# Reshaping a nanobody against an Algoriphagus lipoprotein

The surface this nanobody covered on its target, a lipoprotein from Algoriphagus, ran from a helical stretch, where charged side chains surrounded a phenylalanine, across loops and a short strand to an acidic edge.

The target sequence, possibly a single domain of the protein: MKINYLVAFATMLVFSFSCQEKENPIQACGVENPVANLTWLNERVEELESTEFGRNYSYISEVLYQGQTLFMEGNCCPNCNSVFTYYDCQGNLFEDEIASTEVTENKLIWKSESSLCTVGE

The starting nanobody: QVQLQESGGGLVQAGGSLRLSCAVSGIWSSINYTYWYRQAPGKQRELVAIILSNGITSYADSAKGRFTISRDNTKNTVYLQMDNLKPEDTAVYYCNALTSRASYWGQGTQVTVSS

Modelled complex:
């Protein structure tokens, strides 16, 4: 018996890798200008721009946490709790506890043009 | 187990009022933000109103002056008071609660405004 059946199985494995790549948005997270080029993040920014609170006080940063890129949503609201929300590259809430001393490379990537925040200045 | 349960939807004539409720179980003290969204058939889901756990509110431009979001800590419930309703307010309305760890959605309540 010759190896023709092994070639068919190898073809199936290649197809499986292609499916996994389409399900893995890590490559989308590596894009320049993620507000424009990550669909979920663009939609979140549009939602924040649709309200006075989001326009005045909300902002989004790109951060590094334990070697992983996360997007951090915060606000500069004067009488609000300092609460940060972290998203992974797929737009899912990052559910692990974040040690603030391990959050690095904070880069502001969005605040509204009408923002009252001074972050990123 | 976390549950968000919307209620208070229904059929109302233009110019009328409805009060929507979002009853929350399992996470009330952990909520940072509560949102009301709506989605009309064939349209993208849109943000309507925001309330923070400290009581600060904000509204989409389409809702300003007509809609009021509020919360009641004794009933673990967020409300959307909708006044002067218009046919374009017809949609399924969803509440969404955001903690530092997760986002939770209700199943929606239908609001239909007839002309």
């Amino acid at each position: 018996m010759k190896i023709n059946y092994l070639v068919a199985f190898a073809t199936m494995l290649v197809f499986s890798f292609s499916c996994q790549e389409k399900e893995n948005p890590i490559q989308a997270c590596g894009v320049e200008n993620p507000v424009a080029n990550l669909t979920w993040l663009n939609e979140r920014v549009e939602e924040l721009e649709s309200t006075e609170f989001g326009r005045n006080y909300s902002y989004i940063s790109e951060v590094l946490y334990q070697g992983q890129t996360l997007f951090m949503e915060g606000n500069c609201c004067p009488n609000c709790n300092s609460v940060f929300t972290y998203y992974d590259c797929q737009g899912n809430l990052f559910e692990d506890e974040i040690a603030s001393t391990e959050v690095t490379e904070n880069k502001l990537i969005w605040k509204s043009e009408s923002s009252l925040c001074t972050v990123g200045e | 187990q976390v549950q968000l349960q919307e209620s208070g939807g229904g059929l109302v004539q233009a110019g009328g009022s409805l009060r929507l409720s979002c009853a929350v179980s399992g996470i009330w003290s952990s909520i940072n933000y509560t949102y009301w969204y709506r989605q009309a058939p064939g349209k993208q889901r849109e943000l309507v109103a925001i309330i923070l756990s400290n009581g600060i509110t904000s509204y989409a431009d389409s809702a300003k002056g007509r809609f009021t979001i509020s919360r009641d800590n004794t009933k673990n419930t967020v409300y959307l008071q909708m006044d002067n309703l218009k046919p374009e307010d017809t949609a399924v309305y969803y509440c969404n609660a955001l903690t530092s760890r997760a986002s939770y959605w209700g199943q929606g309540t239908q609001v239909t405004v007839s002309s």

All structures and binding effects here were computed, and only experiments could confirm them. Residues are numbered sequentially along each chain, without an antibody numbering scheme.

In the starting model, the binder's CDR2 gathered Leu52, Ile56 and Ser58 around target Phe53, while its framework residues Asp61 and Lys64 formed salt bridges with target Arg55 and Glu52. CDR1 reached target Arg44, Asn75 and Val83, and CDR3 met target Leu93 and Glu95. Each variant was made by swapping binder residues in the reference, the best design up to that point, and was then compared with it.

## Lysine, asparagine and threonine at 33, 53 and 103

Lysine in place of Tyr33, asparagine in place of Ser53 and threonine in place of Ser103 gave a predicted loss. In CDR1, Tyr33 had hydrogen-bonded to target Asn75, whereas both serines only grazed the target. The variant could not be placed reliably, so losing the tyrosine was a plausible cause but an unproven one.

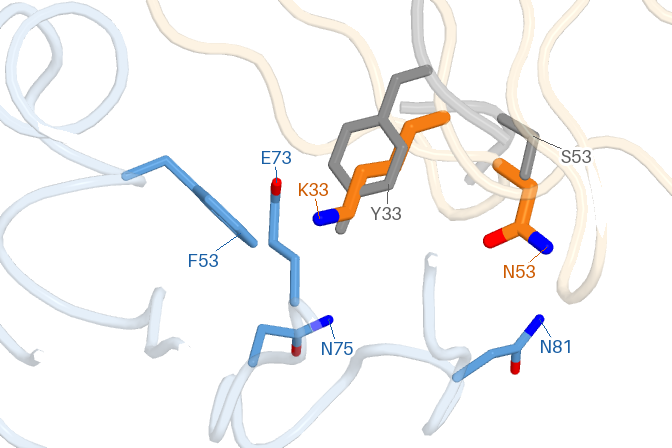
Lysine in place of Tyr33 and asparagine in place of Ser53, with old side chains gray, new ones orange, and target Phe53, Glu73, Asn75 and Asn81 blue. In every panel, a dashed line is a polar contact in that particular model; some don't hold up in repeat predictions, and the text doesn't count them.

## Asparagine at 50

With asparagine in place of Ile50, computed binding went down. This CDR2 isoleucine had rested against target Thr51, and no dependable pose emerged without it. A polar amide may have been a poor substitute for its hydrocarbon surface.

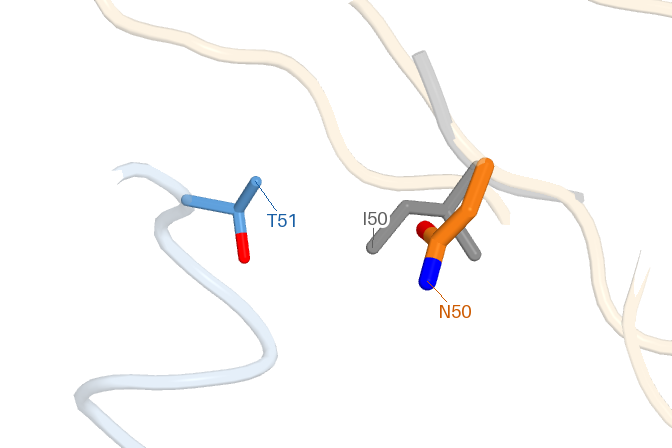
Asparagine in place of Ile50, beside target Thr51.

## Arginine at 102

Arginine in place of Ala102 left predicted binding about the same and was not kept. In CDR3, the alanine had brushed target Leu93, and the arginine merely brushed target Glu95, forming no salt bridge. The binder picked up contacts elsewhere, but its Arg101 lost a hydrogen bond to the backbone of that glutamate.

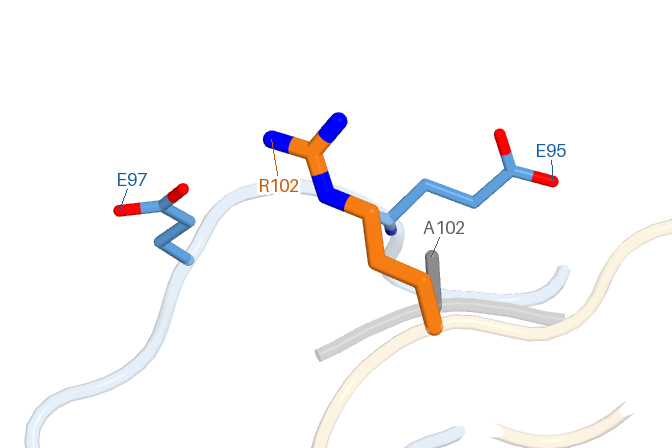
Arginine in place of Ala102 near target Glu95 and Glu97, with the old binder laid onto the new pose.

## Phenylalanine at 52

The modelled interface deteriorated with phenylalanine in place of Leu52. The leucine had fitted against target Phe53 and Cys80. A larger, rigid ring may have been hard to accommodate in this CDR2 setting, though the variant's position was too uncertain to tell.

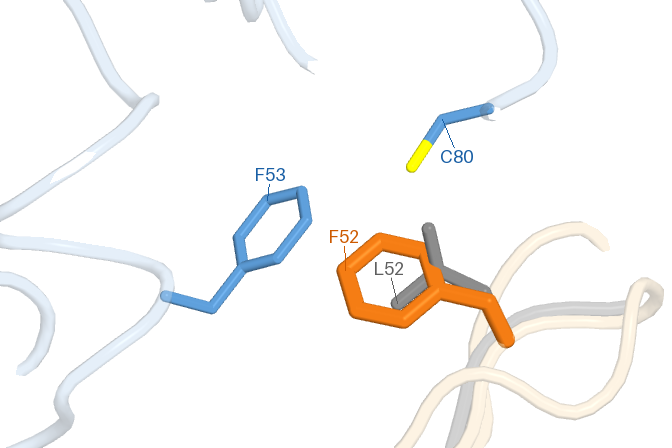
Phenylalanine in place of Leu52, beside target Phe53 and Cys80.

## Leucine, asparagine and arginine at 53, 58 and 59

Leucine in place of Ser53, asparagine in place of Ser58 and arginine in place of Tyr59 were together predicted to weaken binding. Of these CDR2 residues, only Ser58 had been closely engaged, hydrogen-bonding to the backbone of target Glu52 and Phe53. Those bonds may have been disturbed, but there was no trustworthy pose to inspect.

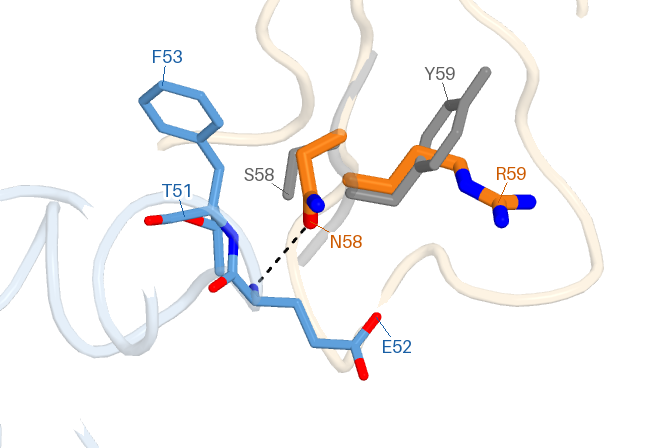
Asparagine in place of Ser58 and arginine in place of Tyr59, near target Thr51, Glu52 and Phe53.

## Isoleucine, glutamine and methionine at 54, 98 and 100

Isoleucine in place of Asn54, glutamine in place of Leu98 and methionine in place of Ser100 lowered computed binding. In CDR2, Asn54 had hydrogen-bonded to the backbone of target Asn79, which an isoleucine side chain cannot do. In CDR3, Leu98 had leaned on target Leu93, and Ser100 had been peripheral. The new complex was poorly defined, and no single swap could be blamed.

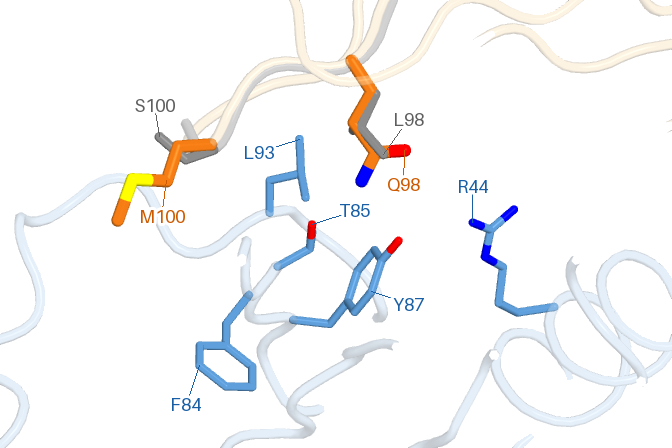
Methionine in place of Ser100 and glutamine in place of Leu98, laid onto the earlier pose near target Phe84, Tyr87 and Leu93.

## Tryptophan, aspartate and isoleucine at 33, 58 and 59

Tryptophan in place of Tyr33, aspartate in place of Ser58 and isoleucine in place of Tyr59 produced a large predicted gain, and this variant became the reference. Where Tyr33 had hydrogen-bonded to target Asn75, the broader indole lay against target Phe53, Asn75 and Val83. Asp58 preserved the serine's bonds to the target backbone despite the like charge of nearby target Glu52, while Ile59 stayed marginal.

Elsewhere, binder Asp61 gained a backbone hydrogen bond with target Ser50, and binder Tyr37 moved its bond from target Glu47 to Arg44, which binder Tyr35 released. Wider packing and a charged hydrogen-bond acceptor could both have helped, but the swaps arrived together.

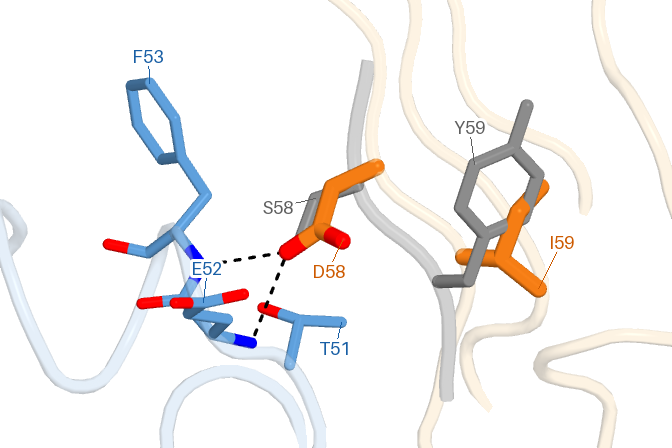
Aspartate in place of Ser58 and isoleucine in place of Tyr59, near target Thr51, Glu52 and Phe53.

## Asparagine at 58

With asparagine in place of Asp58, computed binding fell steeply. The aspartate had held the backbone of target Glu52 and Phe53, and its replacement yielded no convincing pose. Since the two are nearly the same size, the likely difference was chemical: a carboxylate accepts hydrogen bonds at both oxygens, whereas the neutral amide replaces one with a donor.

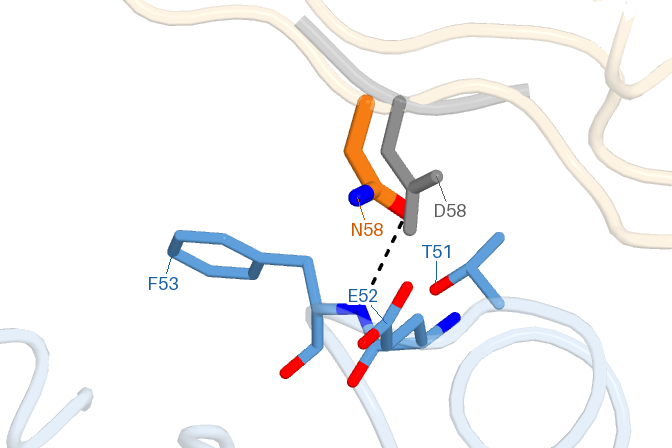
Asparagine in place of Asp58, near target Thr51, Glu52 and Phe53.

## Lysine at 101

Lysine in place of Arg101 made no appreciable difference to predicted binding, so the arginine stayed. In the reference it formed a salt bridge from CDR3 to target Glu97, while the lysine only skimmed target Glu95. That bridge apparently contributed little, as is common for ion pairs exposed to water.

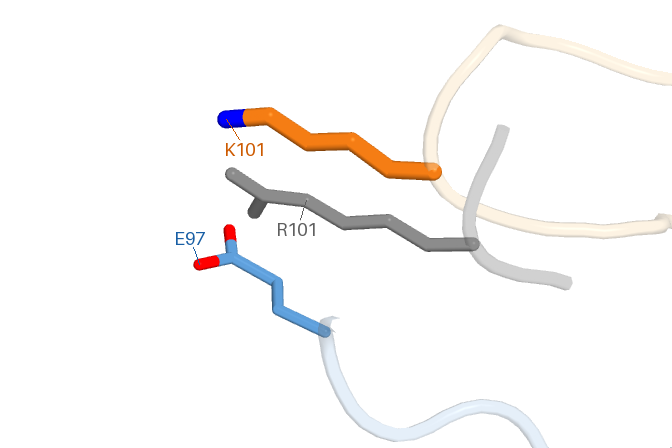
Lysine in place of Arg101, near target Glu97.

## Leucine, tryptophan and leucine at 50, 56 and 101

Leucine in place of Ile50, tryptophan in place of Ile56 and leucine in place of Arg101 brought a predicted loss. Ile56 had lain against target Phe53 and Asn79, and the tryptophan spread over target Phe53, Tyr57, Cys77 and Cys80. Meanwhile Leu50 scarcely reached target Thr51, the bridge to target Glu97 vanished, and binder Trp33 came away from target Val83. The added aromatic surface seemingly did not make up for these changes.

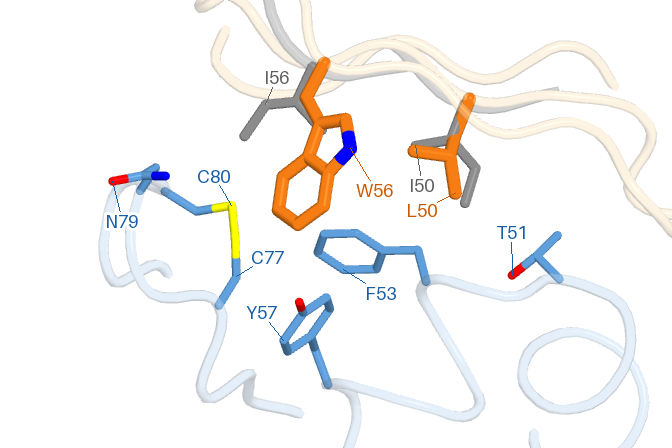
Tryptophan in place of Ile56 and leucine in place of Ile50, near target Thr51, Phe53, Tyr57 and Cys80.

## Phenylalanine at 52, alongside Trp33 and Asp58

Phenylalanine in place of Leu52, now in the newer reference, was predicted to weaken binding greatly. The leucine had contacted target Cys80, and the ring reached target Phe53 as well. However, binder Trp33 and Ile56 both lost their packing against that phenylalanine, and binder Ile50 left target Thr51. The ring appeared to win its contact at its neighbours' expense.

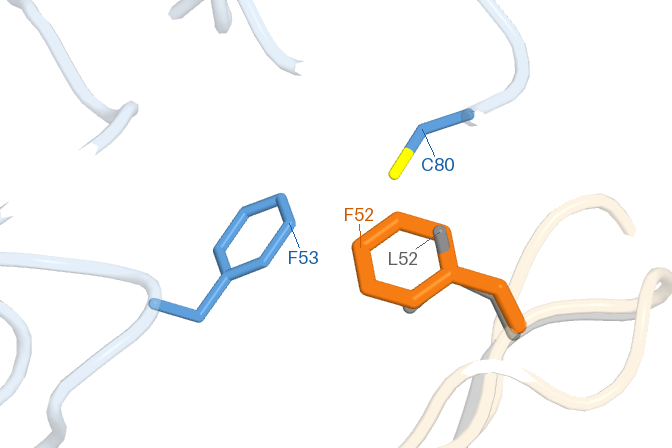
Phenylalanine in place of Leu52, with target Phe53 and Cys80.

## Asparagine at 35

With asparagine in place of Tyr35, computed binding held roughly level, and the reference stood. This CDR1 tyrosine had only lightly touched target Arg44 and Glu73, and the shorter asparagine made no consistent contact. Gains and losses elsewhere may have cancelled, as when binder Tyr37 traded target Arg44 for Glu47.

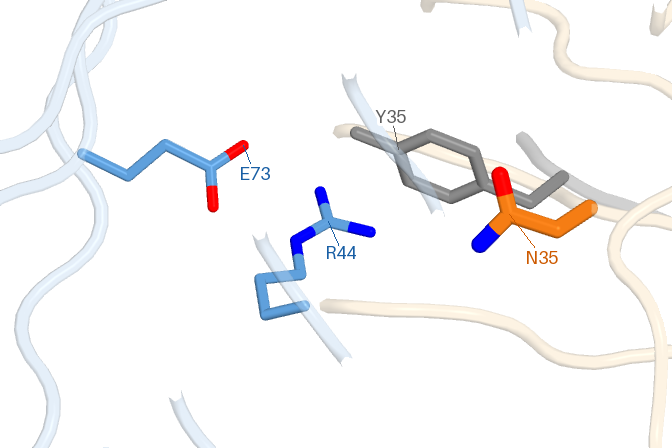
Asparagine in place of Tyr35, near target Arg44 and Glu73.

## Arginine at 98

Arginine in place of Leu98 improved the modelled interface greatly and was carried forward. In the reference, this CDR3 leucine had done little more than graze target Thr85. The arginine hydrogen-bonded to target Tyr87, despite approaching the positive charge of target Arg44.

Binder Tyr35 and Tyr37 also regained their bonds to target Arg44 and Glu47, and binder Leu52 again met target Phe53, although the bridge to target Glu97 was lost. This swap was made alone, so the gain belonged to it, probably through both its polar reach and a resettling of the interface.

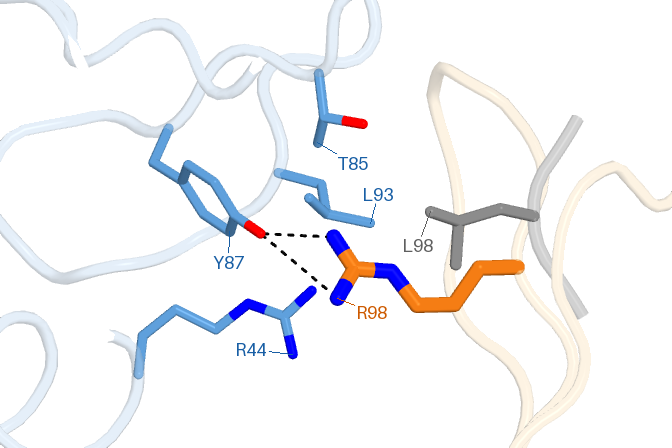
Arginine in place of Leu98, among target Arg44, Thr85, Tyr87 and Leu93.

## Phenylalanine, arginine and glutamine at 52, 102 and 103

Phenylalanine in place of Leu52, arginine in place of Ala102 and glutamine in place of Ser103 raised computed binding, and all three entered the reference. In CDR3, where the small residues had hardly reached target Leu93, Gln103 now packed against it and Arg102 formed a salt bridge with target Glu95. Phe52 kept the leucine's contact with target Phe53 but not Cys80. Binder Asp58 exchanged its bond to the backbone of target Glu52 for one to Thr51.

Alone in earlier references, Phe52 had been unfavourable and Arg102 neutral. The CDR3 contacts may have outweighed a cost from the ring, or the altered surroundings may have accommodated it.

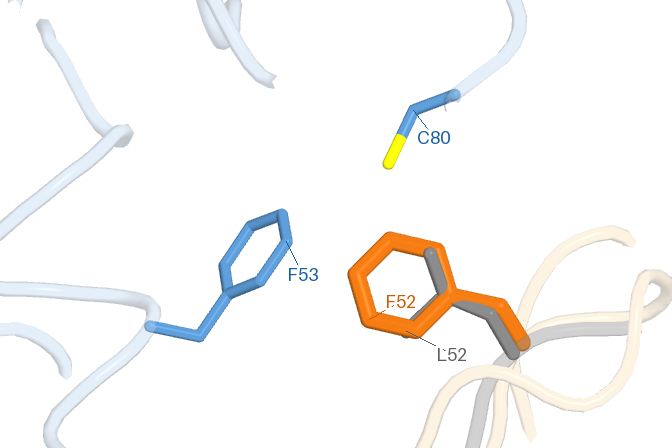
Phenylalanine in place of Leu52, next to target Phe53 and Cys80.

## Tryptophan at 58

Tryptophan in place of Asp58 caused a large predicted loss. The aspartate had been tucked against target Thr51 and Phe53, hydrogen-bonding to both. No reliable pose remained, plausibly because an indole was too bulky there and could not accept those bonds.

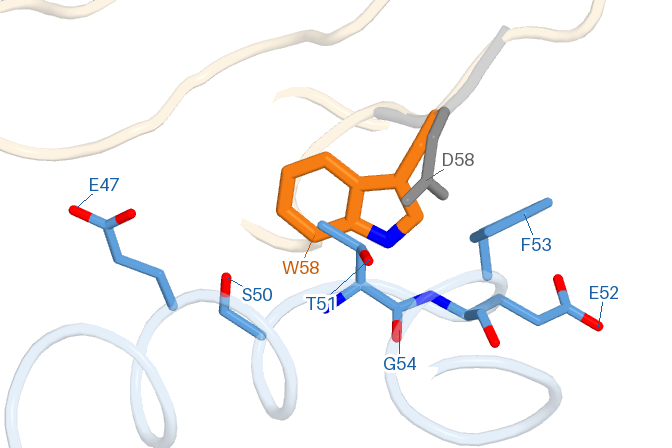
Tryptophan in place of Asp58, laid onto the earlier pose near target Thr51, Glu52, Phe53 and Gly54.

## Serine at 99

Serine in place of Thr99 was essentially neutral for predicted binding and was not adopted. Either CDR3 residue made only glancing contact with target Leu93, suggesting that the threonine's methyl group mattered little.

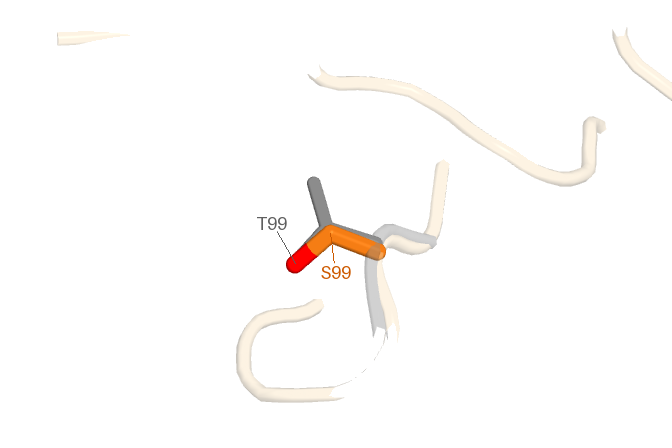
Serine in place of Thr99, with no target residue close enough to draw.

## Proline, serine and glutamate at 52, 58 and 98

With proline in place of Phe52, serine in place of Asp58 and glutamate in place of Arg98, the modelled interface deteriorated sharply. The swaps removed a ring from target Phe53, took the carboxylate from beside target Thr51, and reversed the charge of the residue bonded to target Tyr87. The resulting pose was uncertain and the effects inseparable, particularly as Ser58 had been accommodated in the starting design.

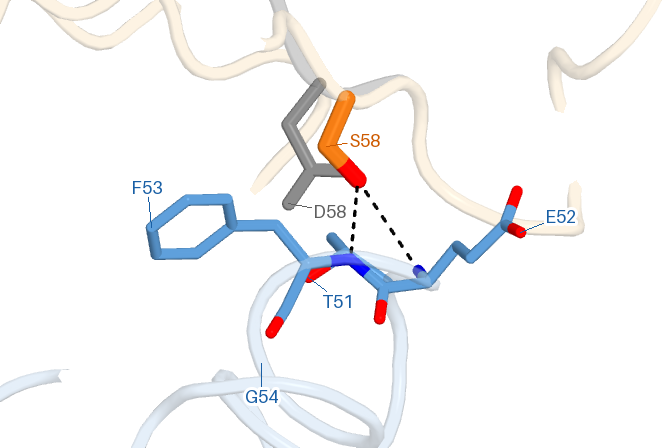
Serine in place of Asp58, near target Thr51, Glu52, Phe53 and Gly54.

## The resulting design and what the predictions favored

The best design overall was the variant that added Phe52, Arg102 and Gln103 to the earlier Trp33, Asp58, Ile59 and Arg98. It showed a large predicted gain over the start, with a confidently modelled interface.

Its sequence: QVQLQESGGGLVQAGGSLRLSCAVSGIWSSINWTYWYRQAPGKQRELVAIIFSNGITDIADSAKGRFTISRDNTKNTVYLQMDNLKPEDTAVYYCNARTSRRQYWGQGTQVTVSS

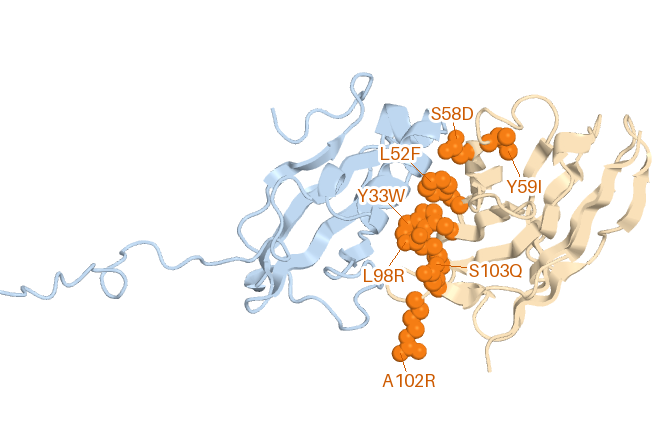
The whole final complex, with the target pale blue, the binder pale orange and side chains that differ from the start as orange spheres.

The predictions most clearly favored aspartate at binder position 58, a compact acceptor for target Thr51 and the Phe53 backbone, and arginine at 98, a long donor reaching target Tyr87. A nearby like charge ruled out neither. With support only from combined swaps, they also favored a broad aromatic at 33 against target Val83, arginine at 102 for target Glu95, and glutamine at 103 against target Leu93. The binder's Ile56 remained on target Phe53, and its Tyr37, Asp61 and Lys64 supplied polar contacts along the helical stretch.

The predictions argued against asparagine or tryptophan at binder position 58 and against asparagine at 50. Position 52 carried a hydrophobic side chain in every reference, but enlarging it to phenylalanine on its own was disfavored. The single swaps tried at 35, 99 and 101 changed little.